The target is a PRD domain-containing protein from Candidatus Aenigmatarchaeota archaeon.

Target sequence: MRSQEIAQILFNKLQTKSILITLNAIEYLRLKLKGLEPEVHLNEEKEIIDIIESHINNLTNIEKEEILFSLYTILFSLAQKISQRVGAG

Starting nanobody (VHH), numbered sequentially along the chain: QVQLQESGGGLVQPGGSLRLSCAASGLTEDFEFMSWYRQAPGKERELVATTTSSGTYTQYADSVKGRFTISRDNAKNTVSLQMNSLKPEDTAVYYCNLQVFTRRSVDDYWGQGTQVTVSS

Predicted complex (target, then binder):
């Protein structure tokens, strides 16, 4: 439940962002799951990262993995929409 | 140039198993989804399973969960679909798909497909 609510917030924020921002959010969370402290370089990344950080200390590793899974799903959905617009190749 | 080649399709009885493979060549080191889709006659192509280059993300269509397993062998640049407990409803042409993400675009590559037929 908590992870799905966070994922919906991220989905709403990421629908209009570039694929790069979604990829960077994925990498950030992956590194946090490994116990590392990733750097944040761009203001657009910071908004998304702040959402993650505001919840991350209250989440289990399972819940963090569920959010990561949702981010991959968002990326996959964005990729499908772009491919339909541009066509094959 | 990226090229994908599927193998492993065939005719099998209900309850049987098949293992599909997709060999990829011409890949870059960019981020990617590797997926299996299928298309039955008269139906739209549907996603069956997907995974990332690291194998840390997988998704399955509800109709195949618990029966199919996607896996990746990075040393051979192959992705496989282990298909167990096959049903007549699984009959379709199965396609390997690769989506490669750059900074500004997503490139789609498709294999030619391999026929899977499940018949009693």
């Amino acid at each position: 439940m908590r992870s799905q609510e966070i994922a919906q917030i991220l989905f709403n924020k990421l629908q209009t962002k570039s694929i790069l921002i979604t990829l960077n959010a994925i990498e950030y969370l992956r590194l946090k799951l490994k116990g590392l402290e990733p750097e944040v370089h761009l203001n657009e990344e910071k908004e998304i990262i702040d959402i993650i950080e505001s919840h991350i200390n209250n989440l289990t590793n399972i819940e963090k993995e569920e959010i990561l899974f949702s981010l991959y799903t968002i990326l996959f959905s964005l990729a499908q929409k772009i491919s339909q617009r541009v066509g094959a190749g | 140039q990226v090229q994908l080649q599927e193998s492993g399709g065939g005719l099998v009885q209900p309850g049987g198993s098949l293992r599909l493979s997709c060999a990829a060549s011409g890949l870059t080191e960019d981020f990617e989804f590797m997926s299996w889709y299928r298309q039955a006659p008269g139906k739209e192509r549907e996603l069956v399973a997907t995974t990332t280059s690291s194998g840390t993300y997988t998704q399955y269509a509800d109709s195949v969960k618990g029966r199919f397993t996607i896996s990746r062998d990075n040393a051979k640049n192959t992705v496989s679909l282990q298909m167990n407990s096959l049903k007549p409803e699984d009959t379709a042409v199965y396609y390997c798909n690769l989506q490669v993400f750059t900074r500004r675009s997503v490139d789609d590559y498709w294999g030619q497909g391999t026929q899977v037929t499940v018949s009693s």

Every structure here is computed, and every binding outcome is a prediction from a modelled interface, not a measurement.

Step 1 makes T58I and Q99F in the binder, and predicted affinity for the target improves. Gln99, in CDR3, only grazes the target's Phe76, Ala79, Gln80 and Ser83, whereas Phe99 packs against all four, although binder Val106 loses its contact with Ala79. Position 58, in CDR2, brushes target Phe69 both before and after. The likelier source of the gain is therefore the new ring covering a partly hydrophobic stretch of helix, though neither change is tested alone. Both carry forward into the parent, the best design so far.

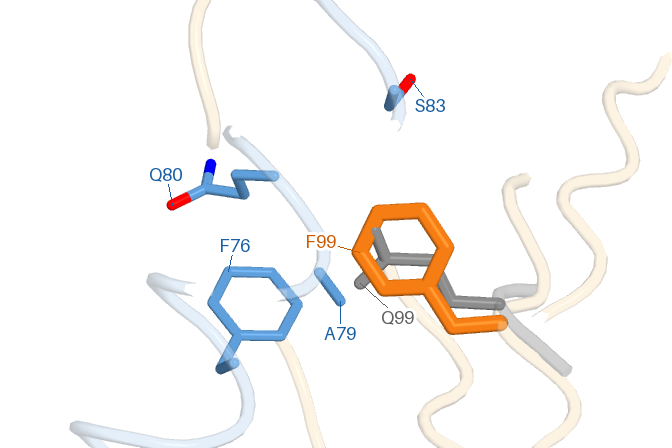
Q99F beside target Phe76, Ala79, Gln80 and Ser83, with the old side chain in gray, the new one in orange and target residues in blue. Each close-up shows one of several predicted models, with close polar atoms joined by dashes; the discussion ignores those that don't recur across predictions.

Step 2 brings E32N and D108N, and modelled affinity increases relative to the parent. Position 32, in CDR1, has no lasting contact with the target in either form. In CDR3, Asp108 hydrogen-bonds to target Ser83, while Asn108 rests against it. Elsewhere, the binder's Phe33, Phe101 and Val106 lose packing with target Tyr72, Ala79 and Ile82, respectively. These contacts do not explain the gain, though shedding two negative charges near the interface may help. Both changes stay.

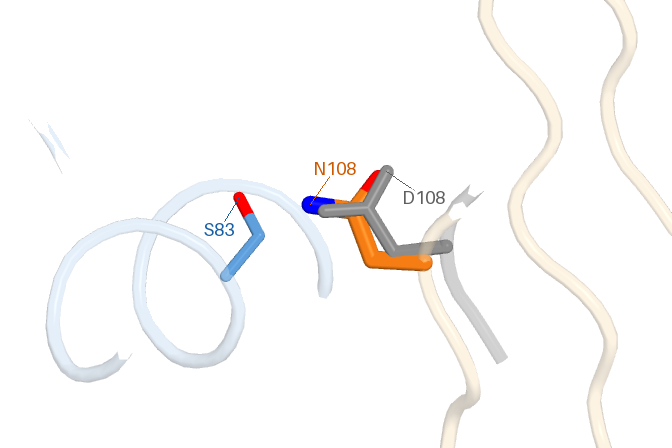
D108N next to target Ser83.

Once Y57D and R103Y are made in step 3, the predicted interaction is severely undermined. In the parent, Tyr57 of CDR2 lies against target Phe69, Tyr72 and Thr73 and hydrogen-bonds to Thr73, while Arg103 of CDR3 just reaches target Leu20. The variant cannot be placed reliably, so its contacts are unknown. Trading a broad ring for a short, charged side chain beside an aromatic patch is the more plausible culprit. The parent stands.

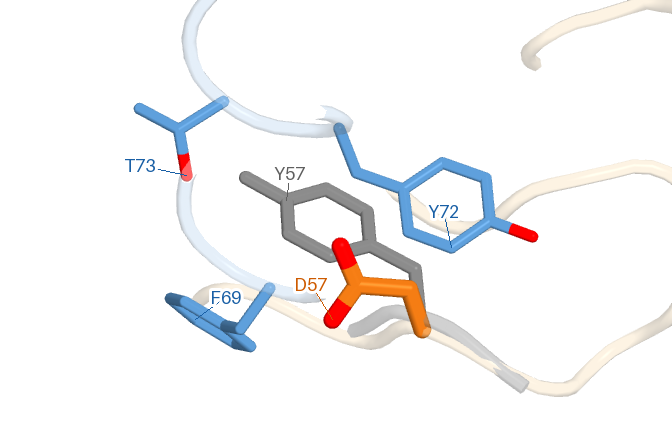
Y57D with target Phe69, Tyr72 and Thr73, the variant overlaid on the parent's pose.

Step 4 looks at F33Y and S35I, and the prediction is sharply reduced binding. Both sit in CDR1, where Phe33 presses on target Leu75 and Phe76, and Ser35 lightly touches Phe76. No dependable pose emerges for the variant. An added hydroxyl may be poorly tolerated against those nonpolar residues, or the branched isoleucine may crowd them. Neither change is kept.

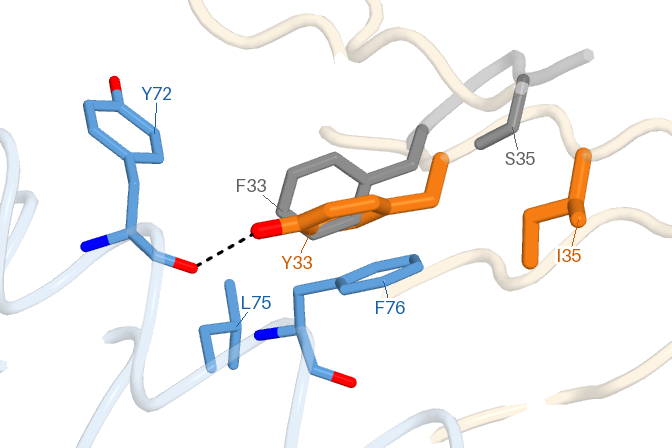
F33Y and S35I near target Tyr72, Leu75 and Phe76.

Following Y57I and V106T in step 5, the binder is expected to hold the target far less tightly. Isoleucine is hydrophobic, but it lacks the flat ring and hydroxyl that Tyr57 offers to target Phe69, Tyr72 and Thr73. In CDR3, threonine puts a polar group where Val106 meets target Ile19. Either could be costly, and the modelled complex is too uncertain to separate them. Both are dropped.

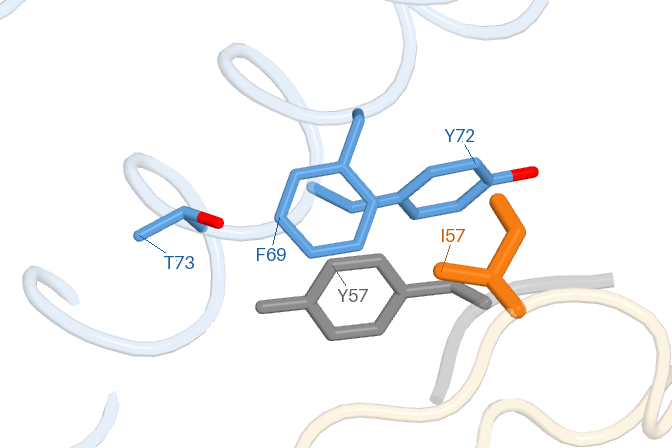
Y57I superimposed on the parent's pose, with target Phe69, Tyr72 and Thr73.

Step 6 makes F33W and N108S, and predicted affinity worsens greatly. Tryptophan enlarges the ring that sits against target Leu75 and Phe76, while serine shortens the side chain that meets target Ser83. The variant finds no convincing placement. Together with step 4, this suggests that binder position 33 has little room beyond a phenylalanine, though a second change clouds each test. The parent is unchanged.

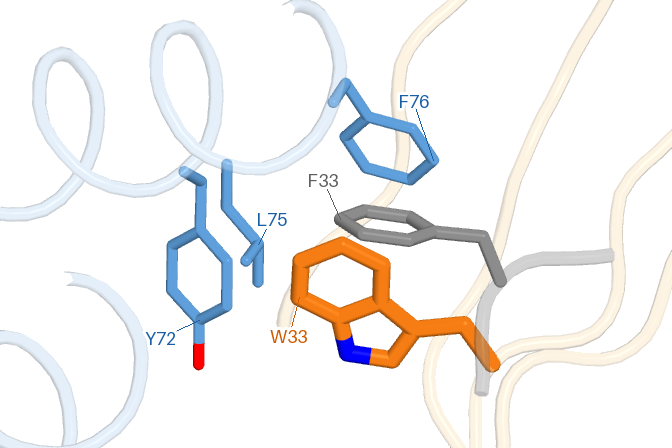
F33W beside target Tyr72, Leu75 and Phe76.

With Y57I and N108L in step 7, computed affinity falls far below the parent's. The binder shifts on the target. Its Ile57 only skims target Glu65 and Phe69, without the tyrosine's close packing or its hydrogen bond to Thr73, and its Leu108 hardly reaches target Ser83. Both sites loosen, which suggests that hydrophobicity is no substitute for the right shape and polar groups. The pair is discarded.

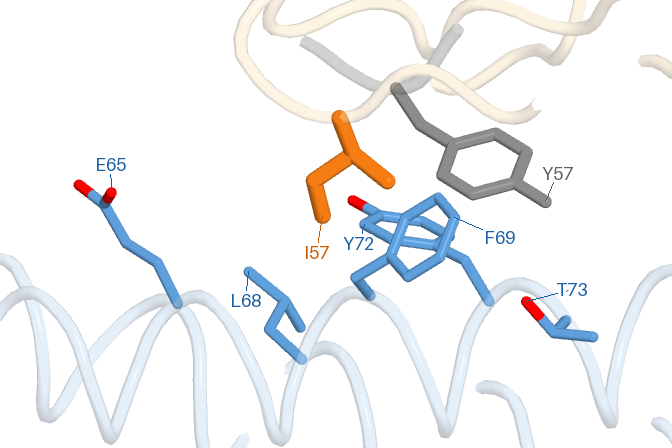
Y57I among target Glu65, Leu68, Phe69, Tyr72 and Thr73.

Once step 8 puts T102F and R104S into CDR3, the modelled interaction is weakened. Both original residues make glancing contact with target Leu20. Afterward, Phe102 merely brushes target Leu23 and Ser104 has no stable partner, although binder Phe101 regains its packing with target Ala79. The contacts give no clear cause for the loss, but the new ring evidently finds little surface to cover. The parent stays.

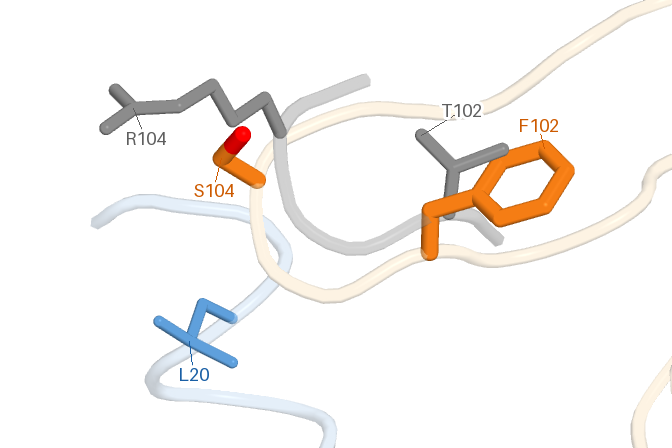
T102F and R104S near target Leu20.

Step 9 tries F31P and S35V in CDR1, and the predicted result is much poorer binding. The parent's Phe31 nestles against target Leu23, Tyr72 and Leu75. Proline removes that aromatic surface and constrains the loop's backbone, while valine, like isoleucine earlier, adds a branched group where Ser35 approaches target Phe76. With no trustworthy pose for the variant, these remain possible causes only. Neither change carries forward.

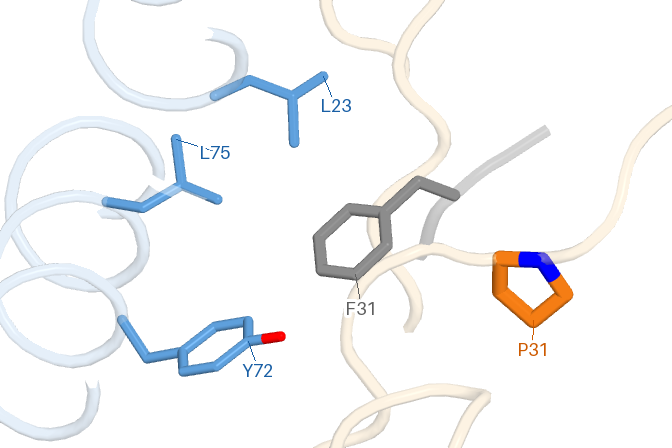
F31P laid onto the parent's pose, with target Leu23, Tyr72 and Leu75.

Following F31Y and Y57F in step 10, the nanobody is predicted to bind much less tightly. One ring gains a hydroxyl and the other loses one. Tyr31 keeps contact with target Leu23 but lets go of Tyr72 and Leu75. Phe57 still covers target Phe69, Tyr72 and Thr73, and even reaches Phe76, but it cannot make the hydrogen bond to Thr73. Binder Phe99 also loses its packing with target Phe76 and Gln80. Hydroxyl placement seems to matter even when the rings are preserved, though the cost cannot be assigned to one site. Both changes are set aside.

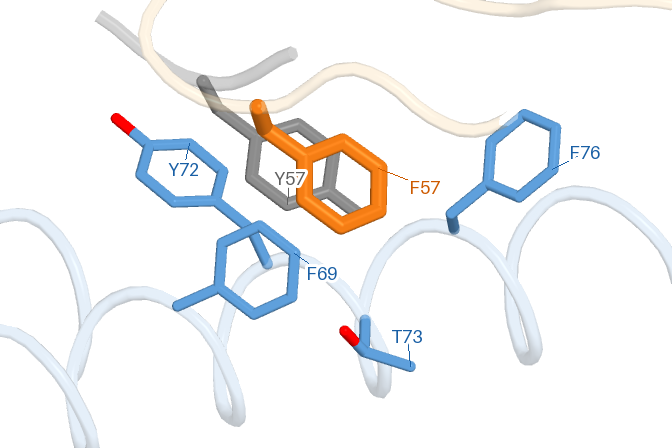
Y57F against target Phe69, Tyr72, Thr73 and Phe76.

Step 11 makes F101Q and V106Q in CDR3, and predicted affinity is far worse. In the parent, Phe101 sits against the target's Ile19, Leu23 and Leu75, and Val106 joins it at Ile19. The variant binds in a shifted pose, with Gln101 on target Leu23 and Phe76, and Gln106 on target Glu27 and Tyr72. Binder Phe99 comes away from target Phe76, Gln80 and Ser83. The polar amides probably suit the aliphatic patch too poorly to hold the loop in place. The parent is retained.

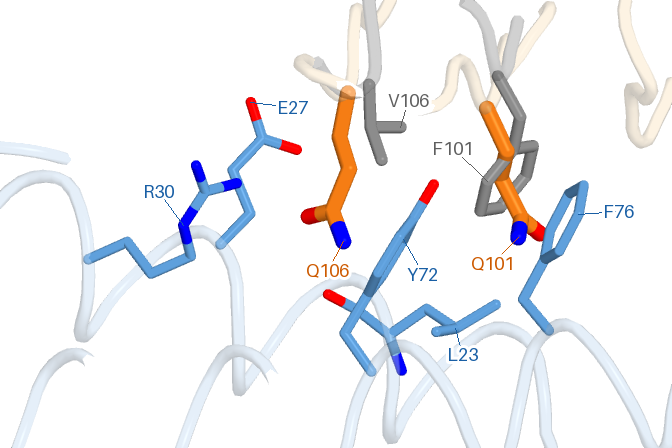
F101Q and V106Q with target Leu23, Glu27, Arg30, Tyr72 and Phe76, the parent overlaid on the variant's pose.

After S53N and N108D in step 12, modelled affinity decreases relative to the parent. Position 53, in CDR2, makes no persistent target contact either way. Asp108 restores the starting hydrogen bond to target Ser83, and binder Phe101 again meets target Ala79, yet the design still loses ground. This mirrors step 2 and hints that a neutral amide suits position 108 better, perhaps because a carboxylate is costlier to pull out of water. Neither change is adopted.

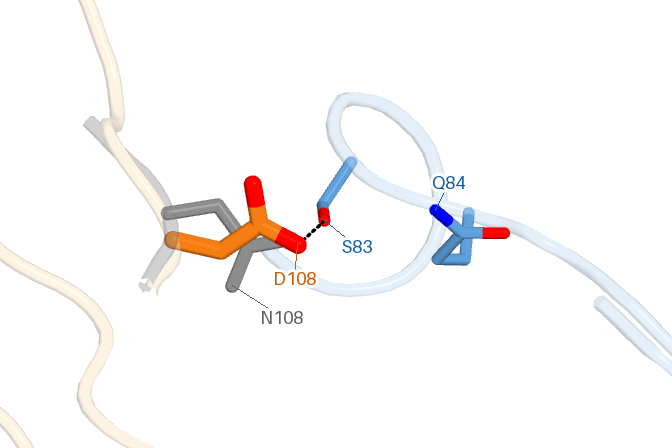
N108D beside target Ser83 and Gln84.

Once T52F and D107S are made in step 13, the predicted interaction is strengthened. In CDR2, Thr52 packs only against target Tyr72, whereas Phe52 spans Tyr72 and Leu75. Position 107, in CDR3, has no steady contact before or after, though it sheds a negative charge.

The surrounding contacts rearrange. Binder Phe33 gains target Ala79, and binder Phe99 trades target Phe76 for Ile19 and Ile82. Binder Phe31 leaves target Tyr72, and the framework's Tyr37 loses its hydrogen bond to target Gln80. Fuller coverage of the hydrophobic surface is a reasonable explanation for the gain, and the lost charge may contribute. Both changes enter the parent.

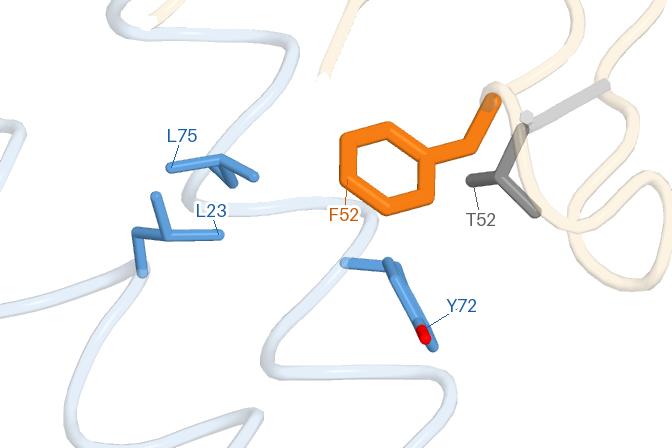
T52F with target Leu23, Tyr72 and Leu75.

Step 14 examines F52N and N108D, and the prediction is a large loss of binding. Asn52 hydrogen-bonds to target Tyr72 but gives up the ring's packing with Tyr72 and Leu75. Asn108, which in this parent both packs against target Ser83 and hydrogen-bonds to it, becomes an aspartate that scarcely touches it. The pose moves, undoing the contacts that binder Phe33 and Phe99 gained in step 13 and restoring some older ones. The new hydrogen bond apparently cannot make up for these losses, and the parent stands.

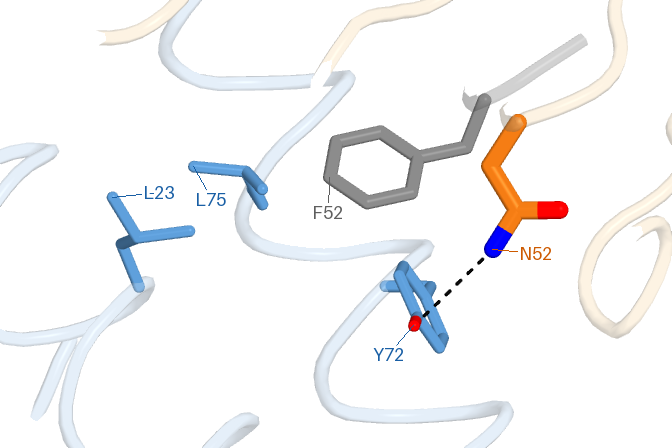
F52N near target Leu23, Tyr72 and Leu75.

Following F52R and F101Y in step 15, the binder is expected to grip the target far more weakly. Arginine brings a charge to where Phe52 meets target Tyr72 and Leu75, and tyrosine adds a hydroxyl where Phe101 meets target Ile19, Leu23 and Leu75. The variant has no reliable pose, but the result fits steps 11 and 14, where polar replacements at these positions also accompany large predicted losses. Both are rejected.

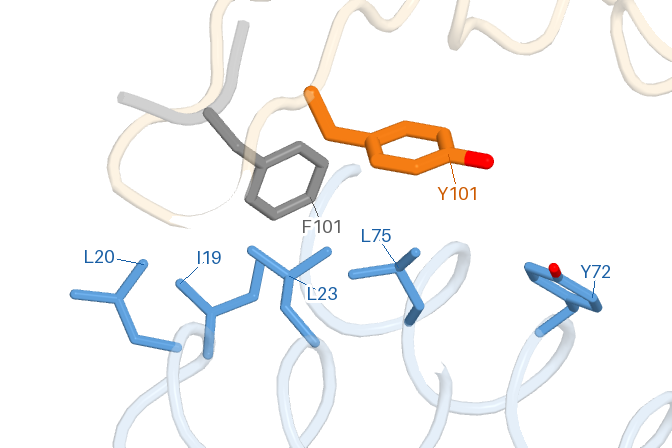
F101Y among target Ile19, Leu20, Leu23, Tyr72 and Leu75.

Step 16 makes T50I and S105W, and predicted affinity worsens sharply. Position 50, in CDR2, lies against target Phe76 as either threonine or isoleucine. Position 105, in CDR3, only grazes target Leu20 as either serine or tryptophan. The extra bulk finds no new partners, and the contacts do not explain so large a drop. Neither change is kept.

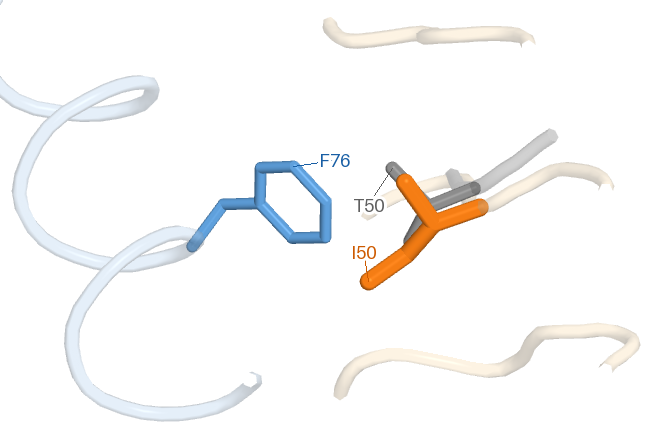
T50I next to target Phe76.

The best design overall is the one from step 13, which carries E32N, T52F, T58I, Q99F, D107S and D108N. It is predicted to bind far better than the starting nanobody, and its interface is modelled with confidence.

Final sequence: QVQLQESGGGLVQPGGSLRLSCAASGLTEDFNFMSWYRQAPGKERELVATTFSSGTYIQYADSVKGRFTISRDNAKNTVSLQMNSLKPEDTAVYYCNLFVFTRRSVSNYWGQGTQVTVSS

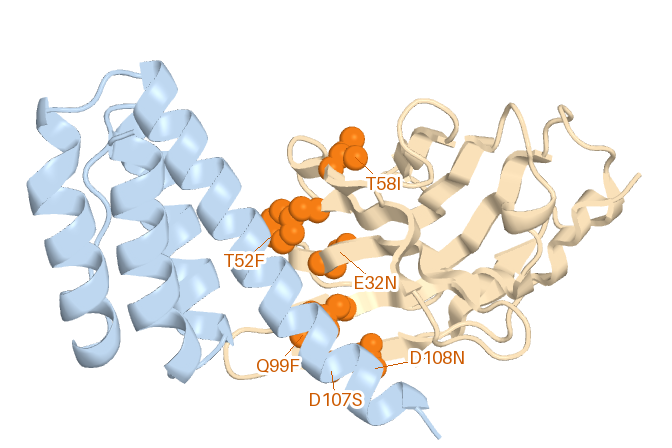
The whole final complex, with the target in pale blue, the binder in pale orange and the side chains that differ from the start as orange spheres.

Against this target, the predictions favor aromatic rings spread over a largely hydrophobic helical surface. Phenylalanine is favored at binder position 31 for target Leu23 and Glu27, at 33 for Leu75, Phe76 and Ala79, and at 52 for Tyr72 and Leu75. In CDR3, it is favored at 99 for target Ile19, Ala79 and Ile82, and at 101 for Ile19, Leu23 and Leu75.

Around that core, they favor neutral side chains that can both pack and hydrogen-bond: tyrosine at binder position 57, covering target Phe69 and Tyr72 while bonding to Thr73, and asparagine at 108, paired with target Ser83. The binder's Leu47 and Thr50 add support at target Phe76, while framework residues Tyr37, Arg45 and Trp110 meet the target's polar stretch of Gln80, Ser83 and Gln84.

The predictions disfavor polar or charged replacements for the core phenylalanines, even tyrosine, as well as proline at 31, tryptophan at 33 and every tested substitute for Tyr57 or Asn108. Added hydrophobic bulk at binder positions 35, 50, 102 and 105 also appears only in poorer designs. Because the changes all come in pairs, these preferences are inferences, and they are firmest where several steps agree.